Mutating a nanobody against a Streptomyces GCN5 N-acetyltransferase

The surface this nanobody covers on its target, a GCN5 N-acetyltransferase from Streptomyces, is largely helical and mixes charged with nonpolar side chains. Every structure and outcome here is computed, and none has been tested experimentally.

Target sequence: MIIEPRTVAPGVVLRLATLDDAAGLARAYSENRDHLRPWEPHRAPEFFTAEGQTARLGELTALRREGRMVPWVLDDEREGIVGIVNLSNIVRGAFQSGSLGYWVAARRAGRGLATAAVTAVCRAAADDLGMHRVEAGTVIANAASQRVLEKCGFERFGTARNYLHIDGAWRDHYLFQRILHDREPR

Starting binder: QVQLVETGGGLVQAGGSLRLSCAASGNISSRSRMGWYRQAPGKQRELVAAIYSGGYIKYADSVQGRFTISRDNAKNAVYLQMNSLTPEDTAVYFCNALRIDLNPYGEWKNYWGQGTQVTVSS

The two are predicted to dock like this:
């Protein structure tokens, strides 16, 4: 299965993550730790190291080869990694769905990059992966993420009380989905 | 509980070879990253070689081409073949395993062996 890189903003390419991205991801996560803290679950200290990211990328690459996961990076020609988009928990059969997670660097927030990246991944999910549906959850307080999902054609379908432990508490989430196409499962 | 036990250290002449073995007891996933670190007197512990999930291997520049890491998942073991040894390779060598979990709040655990002495005489 071939997933081609895509320009999603001037100088920014959405492409598959590789093991060579370990140092860049460790740096990007470390630099954006405070920006992400209200919206993401706790991470072990090793997560923020190049060695930890190498180990993590090894697992993600194995899952991608199994068709269960697709990890992307947003690669800026000048700044390096400025964000990520992941499709995870991909299940086929009658479900043909996966879960979307994403973030963009604090310096790039509010400039349309997340919307462009999520749009490109949904297109890849439909056209390259043959997926029927993508879902996403976001903390109720995260209005920016909700707006990105709405702009990308996602519809809210539920509220999950105490869904994930984030920043010291169990957080309520809105649940969103986007139906990509109505073709029969393949 | 996970334990890592190193064997194969000892005294060897410069230019010689040694093979280190590390046997893991307990619940170590075959997908864990395993590797070898070393610590010379007065120096910080440094990575020598690691083997990752999916088969990717990393070596320190100072040992590239001389050392070979390998893994036997059936025996829950990792090995370090050390060739063309020099006195600068003298150190305590530690086996290490990093178990990761992709789930948020999943437990990432670092396990260390007690170390085995390698001494390379001129």
């Amino acid at each position: 299965m071939i997933i081609e890189p895509r320009t999603v903003a001037p100088g920014v390419v959405l492409r598959l993550a590789t093991l060579d991205d370990a140092a860049g991801l460790a740096r990007a996560y470390s630099e954006n730790r405070d920006h992400l803290r209200p919206w993401e679950p706790h991470r072990a200290p090793e997560f923020f190291t190049a060695e930890g990211q190498t180990a993590r990328l090894g697992e993600l690459t194995a899952l991608r080869r199994e068709g269960r996961m697709v990890p992307w990076v947003l690669d800026d020609e000048r700044e390096g990694i400025v964000g990520i988009v992941n499709l995870s928990n991909i299940v086929r059969g009658a479900f043909q769905s996966g879960s979307l997670g994403y973030w963009v660097a604090a310096r790039r927030a509010g400039r349309g990059l997340a919307t462009a990246a999520v749009t490109a991944v949904c297109r890849a999910a439909a056209d390259d992966l043959g997926m029927h549906r993508v879902e996403a959850g976001t903390v109720i307080a995260n209005a920016a993420s909700q707006r990105v999902l709405e702009k990308c054609g996602f519809e809210r379908f539920g509220t999950a009380r105490n869904y994930l432990h984030i920043d010291g508490a169990w957080r309520d989430h809105y649940l969103f989905q986007r139906i990509l196409h109505d073709r029969e499962p393949r | 509980q996970v334990q890592l036990v190193e064997t194969g250290g000892g005294l060897v002449q410069a230019g010689g070879s040694l093979r280190l073995s590390c046997a893991a007891s307990g619940n170590i996933s075959s997908r864990s990253r395993m590797g070898w670190y070393r610590q010379a007197p007065g120096k910080q512990r440094e990575l020598v070689a690691a083997i990752y999930s999916g088969g990717y291997i990393k070596y320190a520049d100072s040992v590239q081409g001389r050392f070979t890491i390998s893994r036997d998942n059936a025996k829950n073991a990792v090995y370090l073949q050390m060739n063309s040894l020099t006195p600068e390779d003298t150190a305590v060598y530690f086996c290490n395993a990093l178990r990761i979990d992709l789930n948020p709040y999943g437990e990432w655990k670092n396990y260390w062996g007690q170390g085995t002495q390698v001494t390379v005489s001129s």

Numbering runs sequentially along each chain, without an antibody scheme. Mutations are always in the binder. Each candidate is made from, and compared with, the best design so far, called the incumbent.

Does S53H/G54P/L98Y confer improved recognition of the target?

Result: No, predicted recognition worsens greatly. In the incumbent, CDR2's S53 hydrogen-bonds to target E59, while binder G54 and CDR3's L98 only graze the target. The candidate has no reliable pose. Bulkier side chains or a proline-stiffened loop may fit badly, but the effects cannot be separated.

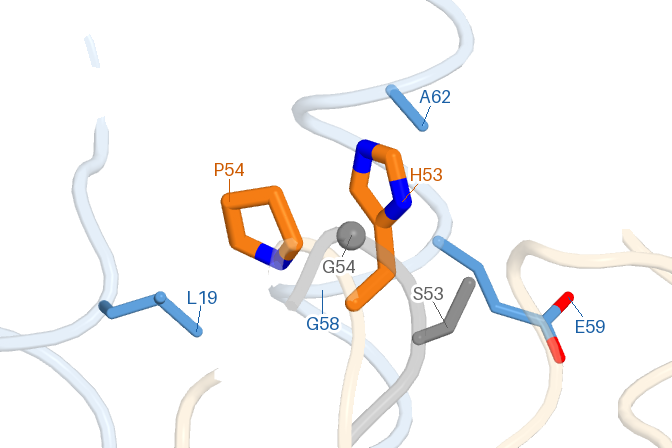
S53H and G54P near target G58, E59 and A62, with old side chains gray, new ones orange and target residues blue. In every panel, a dashed line is a polar contact in that particular model; the text goes by what most predictions agree on, which may be fewer bonds.

For binding, is the I100V/N103E variant an upgrade or a downgrade?

Result: A predicted downgrade. CDR3's I100 rests against target A55, R56 and E59, whereas binder N103 has no consistent contact. The shorter valine might cover that patch less well, but with no dependable pose the cause stays open.

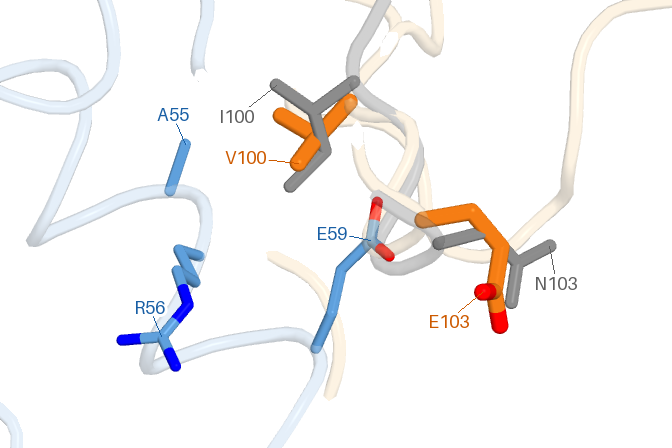
I100V and N103E, with target A55, R56 and E59.

How does S53T/D101T/G106E rate as a modification to binding?

Result: Most likely highly beneficial, by prediction, and this becomes the incumbent. Binder T53 keeps the hydrogen bond to target E59, and position 101 stays clear of the target. In CDR3, E106 forms salt bridges with target R43 and R56 where glycine had no steady contact. Binder N110 also gains a hydrogen bond to target E46, while binder Y105 stops leaning on target P41 and H165. The charge pairing is a plausible cause, though not isolated.

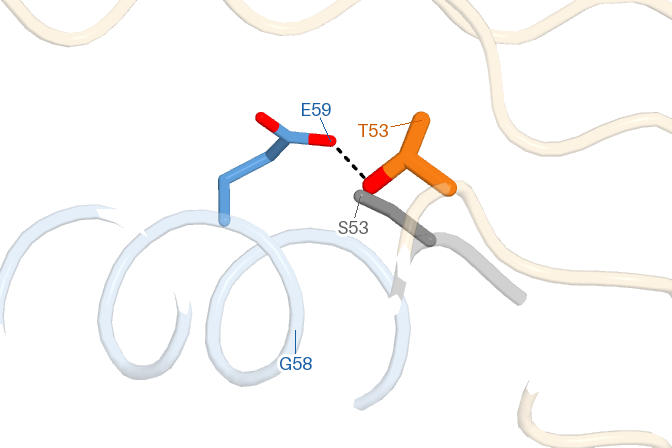
S53T beside target G58 and E59.

Does Y52E/L98G strengthen binding to the target?

Result: No, predicted binding gets much weaker. CDR2's Y52 lies over target T54 and A55, and binder L98 brushes target G52 and A55. The candidate finds no convincing placement. Glutamate may be a poor substitute for a ring so near the target's acidic E51, and glycine may loosen CDR3.

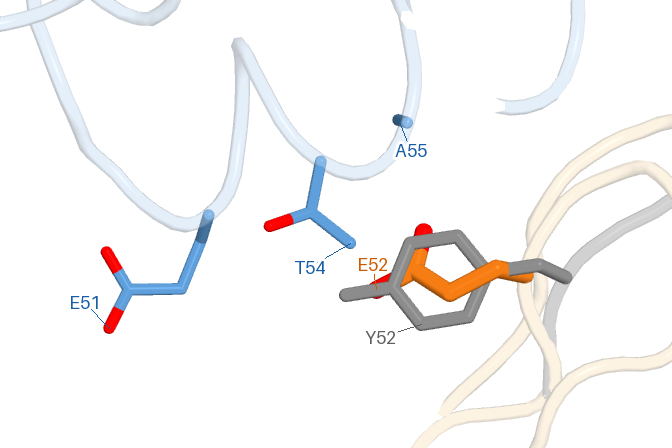
Y52E laid onto the earlier pose, with target E51, T54 and A55.

Is the binder worse than the incumbent after N103E/Y105F?

Result: No, it is predicted to bind better, and it takes over as incumbent. Binder N103 only skims the target, but E103 lies against target L63 and R68 and forms a salt bridge with the arginine. Binder F105 keeps its contact with target L164 while giving up tyrosine's hydrogen bond to target Y163. N103E also appeared in a losing candidate, so its partner mutation or the surrounding sequence seems to matter.

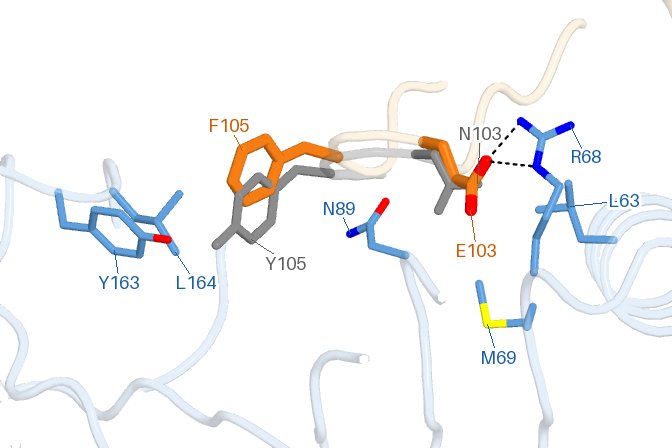
N103E and Y105F among target L63, R68, Y163 and L164.

Does L102Y/E103D confer improved recognition of the target?

Result: No, predicted recognition falls sharply. CDR3's L102 sits against target E59, L60, L63 and M69, a largely nonpolar patch. Tyrosine could bury a hydroxyl there, and the shorter aspartate might miss target R68. Without a trustworthy pose, both ideas remain guesses.

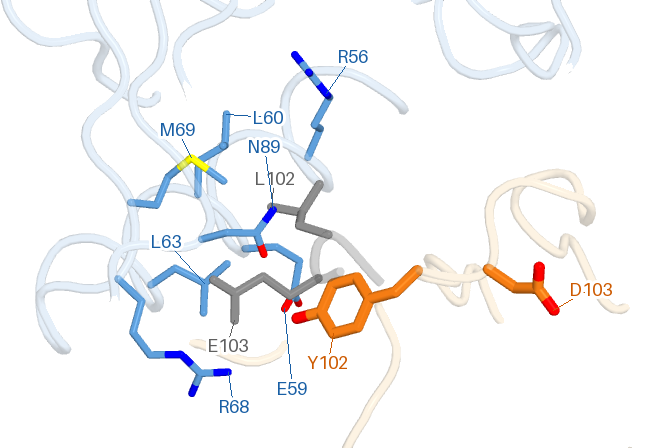
L102Y and E103D laid onto the earlier pose, with target L60, L63, R68 and M69.

For binding, is the L102I/K109D variant an upgrade or a downgrade?

Result: Neither; a predicted sideways move, so the incumbent stays. Binder I102 still meets target E59, L60 and L63 but misses M69, and binder I100 loses touch with target E59. Binder position 109 makes no lasting contact with either charge. A nonpolar side chain of equal size seems adequate at 102.

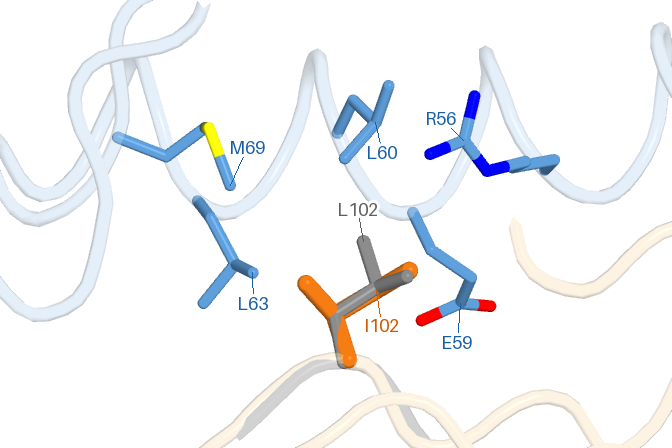
L102I against target E59, L60, L63 and M69.

How does L98T/L102T rate as a modification to binding?

Result: Most likely very harmful, by prediction. Binder T98 loses leucine's faint contacts, and T102 retains only target L63. Binder T53 also loses its hydrogen bond to target E59, although CDR1's R31 gains salt bridges with target E59 and E66. Threonine is probably too small and polar to cover the patch at 102, but L98T may share the blame.

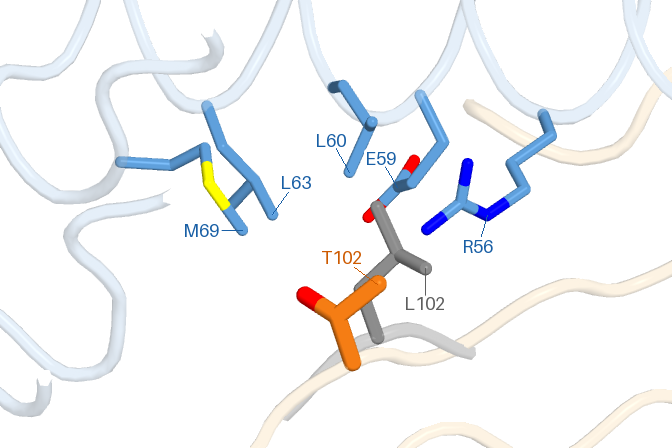
L102T with target E59, L60, L63 and M69.

Does L102R/F105M strengthen binding to the target?

Result: No, predicted binding becomes far weaker. Binder R102 keeps only target L60 from leucine's contacts and brings its positive charge close to target R56. Binder E103 no longer lies against target L63 and R68. Since binder M105 still meets target L164, repulsion and lost nonpolar contact at 102 are the likelier explanation.

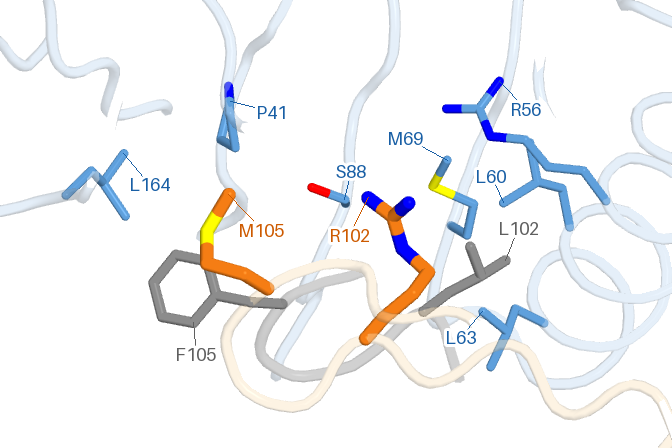
L102R and F105M with target R56, L60 and L164.

Is the binder worse than the incumbent after E103L/N110S?

Result: No, it is predicted to bind about the same, and neither mutation is kept. Binder L103 cannot form the salt bridge, but it touches target L63, R68 and N89. Binder S110 loses the hydrogen bond to target E46 and merely grazes it. Neither polar link appears essential, perhaps because leucine's nonpolar contact compensates.

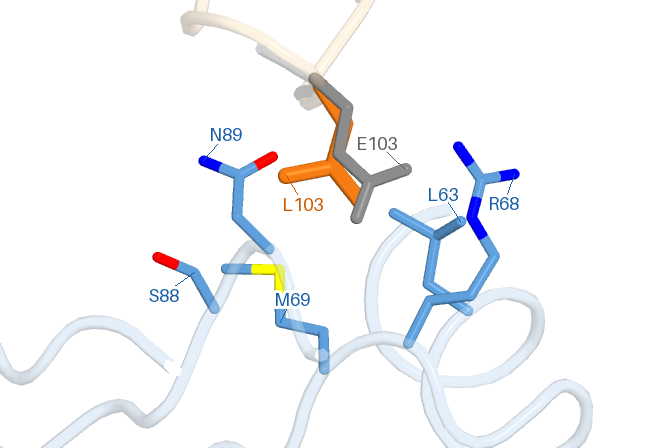
E103L near target L63, R68 and N89.

Does L98V/E106Y confer improved recognition of the target?

Result: No, predicted recognition is much poorer. Binder Y106 gives up the salt bridges to target R43 and R56 and only brushes target H42, R43 and A44. Binder V98 makes no steady contact, and the whole pose shifts. This supports the value of an acid at 106, although every candidate altering binder L98 has also fared badly.

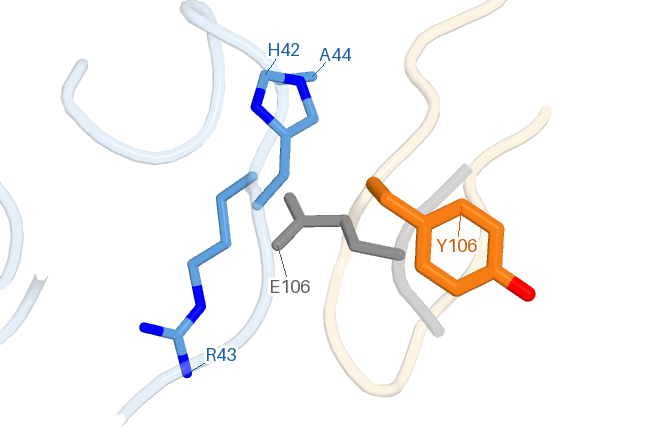
E106Y with target H42, R43 and A44, the old binder laid onto the new pose.

For binding, is the T53Y/Y56N/L102K variant an upgrade or a downgrade?

Result: A large predicted downgrade. In CDR2, Y53 trades the hydrogen bond to target E59 for contact with target G58, and N56 loses tyrosine's contact with target T54. Binder K102 still reaches target L60 and L63 but, like arginine, puts positive charge near target R56. Any of these changes could contribute.

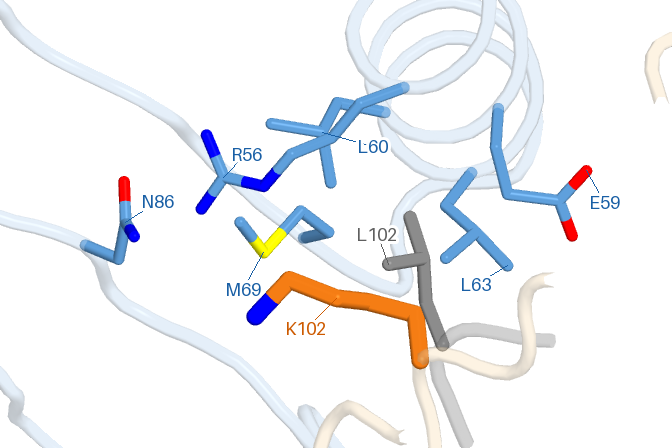
L102K with target R56, L60 and L63.

How does G55D/L102F rate as a modification to binding?

Result: Most likely beneficial, by prediction, making this the new incumbent. Binder F102 keeps all of leucine's partners and adds target R56, while CDR2's D55 stays off the target. Binder R31 gains salt bridges with target E59 and E66 but nears the like-charged R68, and binder I100 and E103 shed some contact. A broad ring without tyrosine's hydroxyl plausibly suits this patch, though an indirect effect of D55 cannot be excluded.

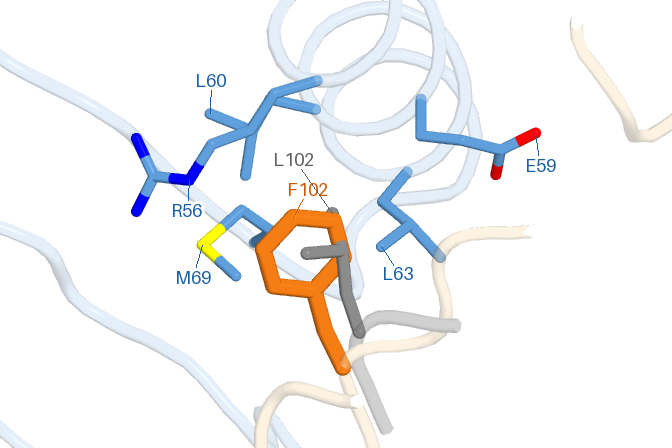
L102F against target R56, E59, L60, L63 and M69.

Does R33M/Y52L strengthen binding to the target?

Result: No, predicted binding weakens greatly. CDR1's M33 keeps arginine's contact with target A55 and adds E51 and T54. Binder L52 keeps target T54 and exchanges A55 for L19, while binder T53 loses its hold on target G58 and E59. Removing the ring may unseat CDR2, and removing a positive charge near target E51 may also hurt.

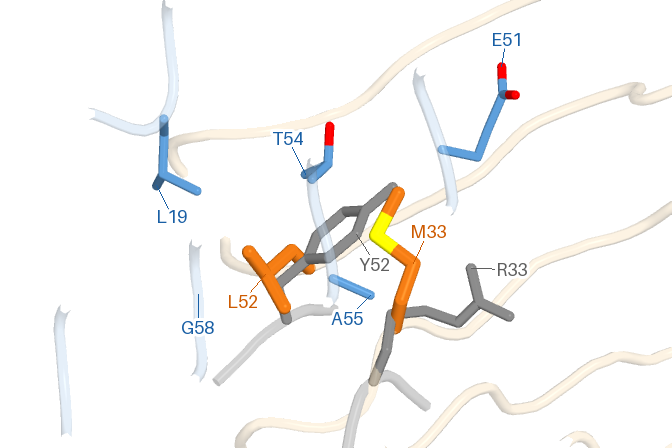
Y52L and R33M with target L19, E51, T54 and A55.

Is the binder worse than the incumbent after I100Y/N110H?

Result: Yes, it is predicted to bind far worse. Binder Y100 touches target R56 and E59 but leaves A55, while binder H110 preserves the hydrogen bond to target E46. Despite new contacts elsewhere in CDR3, binder R33 loses target A55 and binder T53 loses its hydrogen bond to target E59. The larger ring may displace these neighbours.

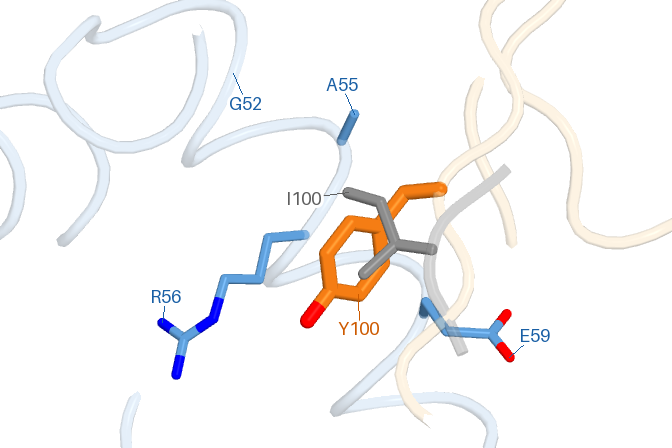
I100Y beside target A55, R56 and E59.

The best design overall carries S53T/G55D/D101T/L102F/N103E/Y105F/G106E. It is predicted to bind far better than the starting nanobody, with a confidently modelled interface.

Final binder: QVQLVETGGGLVQAGGSLRLSCAASGNISSRSRMGWYRQAPGKQRELVAAIYTGDYIKYADSVQGRFTISRDNAKNAVYLQMNSLTPEDTAVYFCNALRITFEPFEEWKNYWGQGTQVTVSS

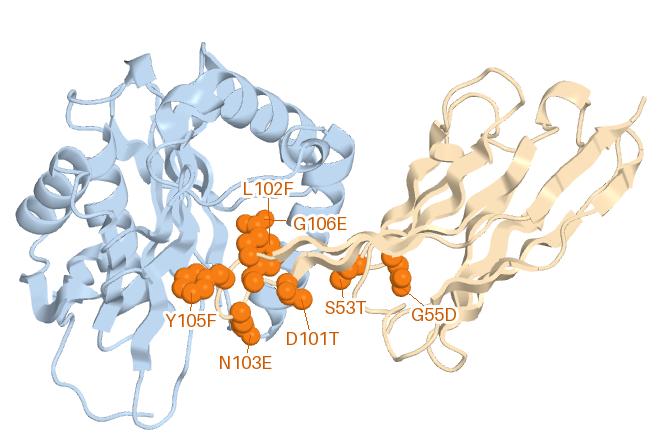
The final complex, with the target pale blue, the binder pale orange and side chains that differ from the start as orange spheres.

The predictions favor a CDR3 that combines nonpolar cover with well-placed acids. Binder position 102 suits a sizeable hydrophobic side chain over target L60, L63 and M69, with phenylalanine in the best design and leucine or isoleucine workable. Glutamate at binder 106 pairs with target R43 and R56. Binder 103 accepts glutamate or leucine beside target R68. Binder I100 covers target A55 and R56, F105 meets target Y163 and L164, and the unmutated W108 spans target E46, F47, G52 and R56.

In CDR2, the predictions favor tyrosine at 52, over target T54 and A55, and a small hydroxyl side chain at 53 to hydrogen-bond with target E59. Since mutations always came in groups, the cautions are inferences: avoid positive charge or polar side chains at binder 102, bulky rings at 53, 100 and 106, and replacement of binder Y52 or L98.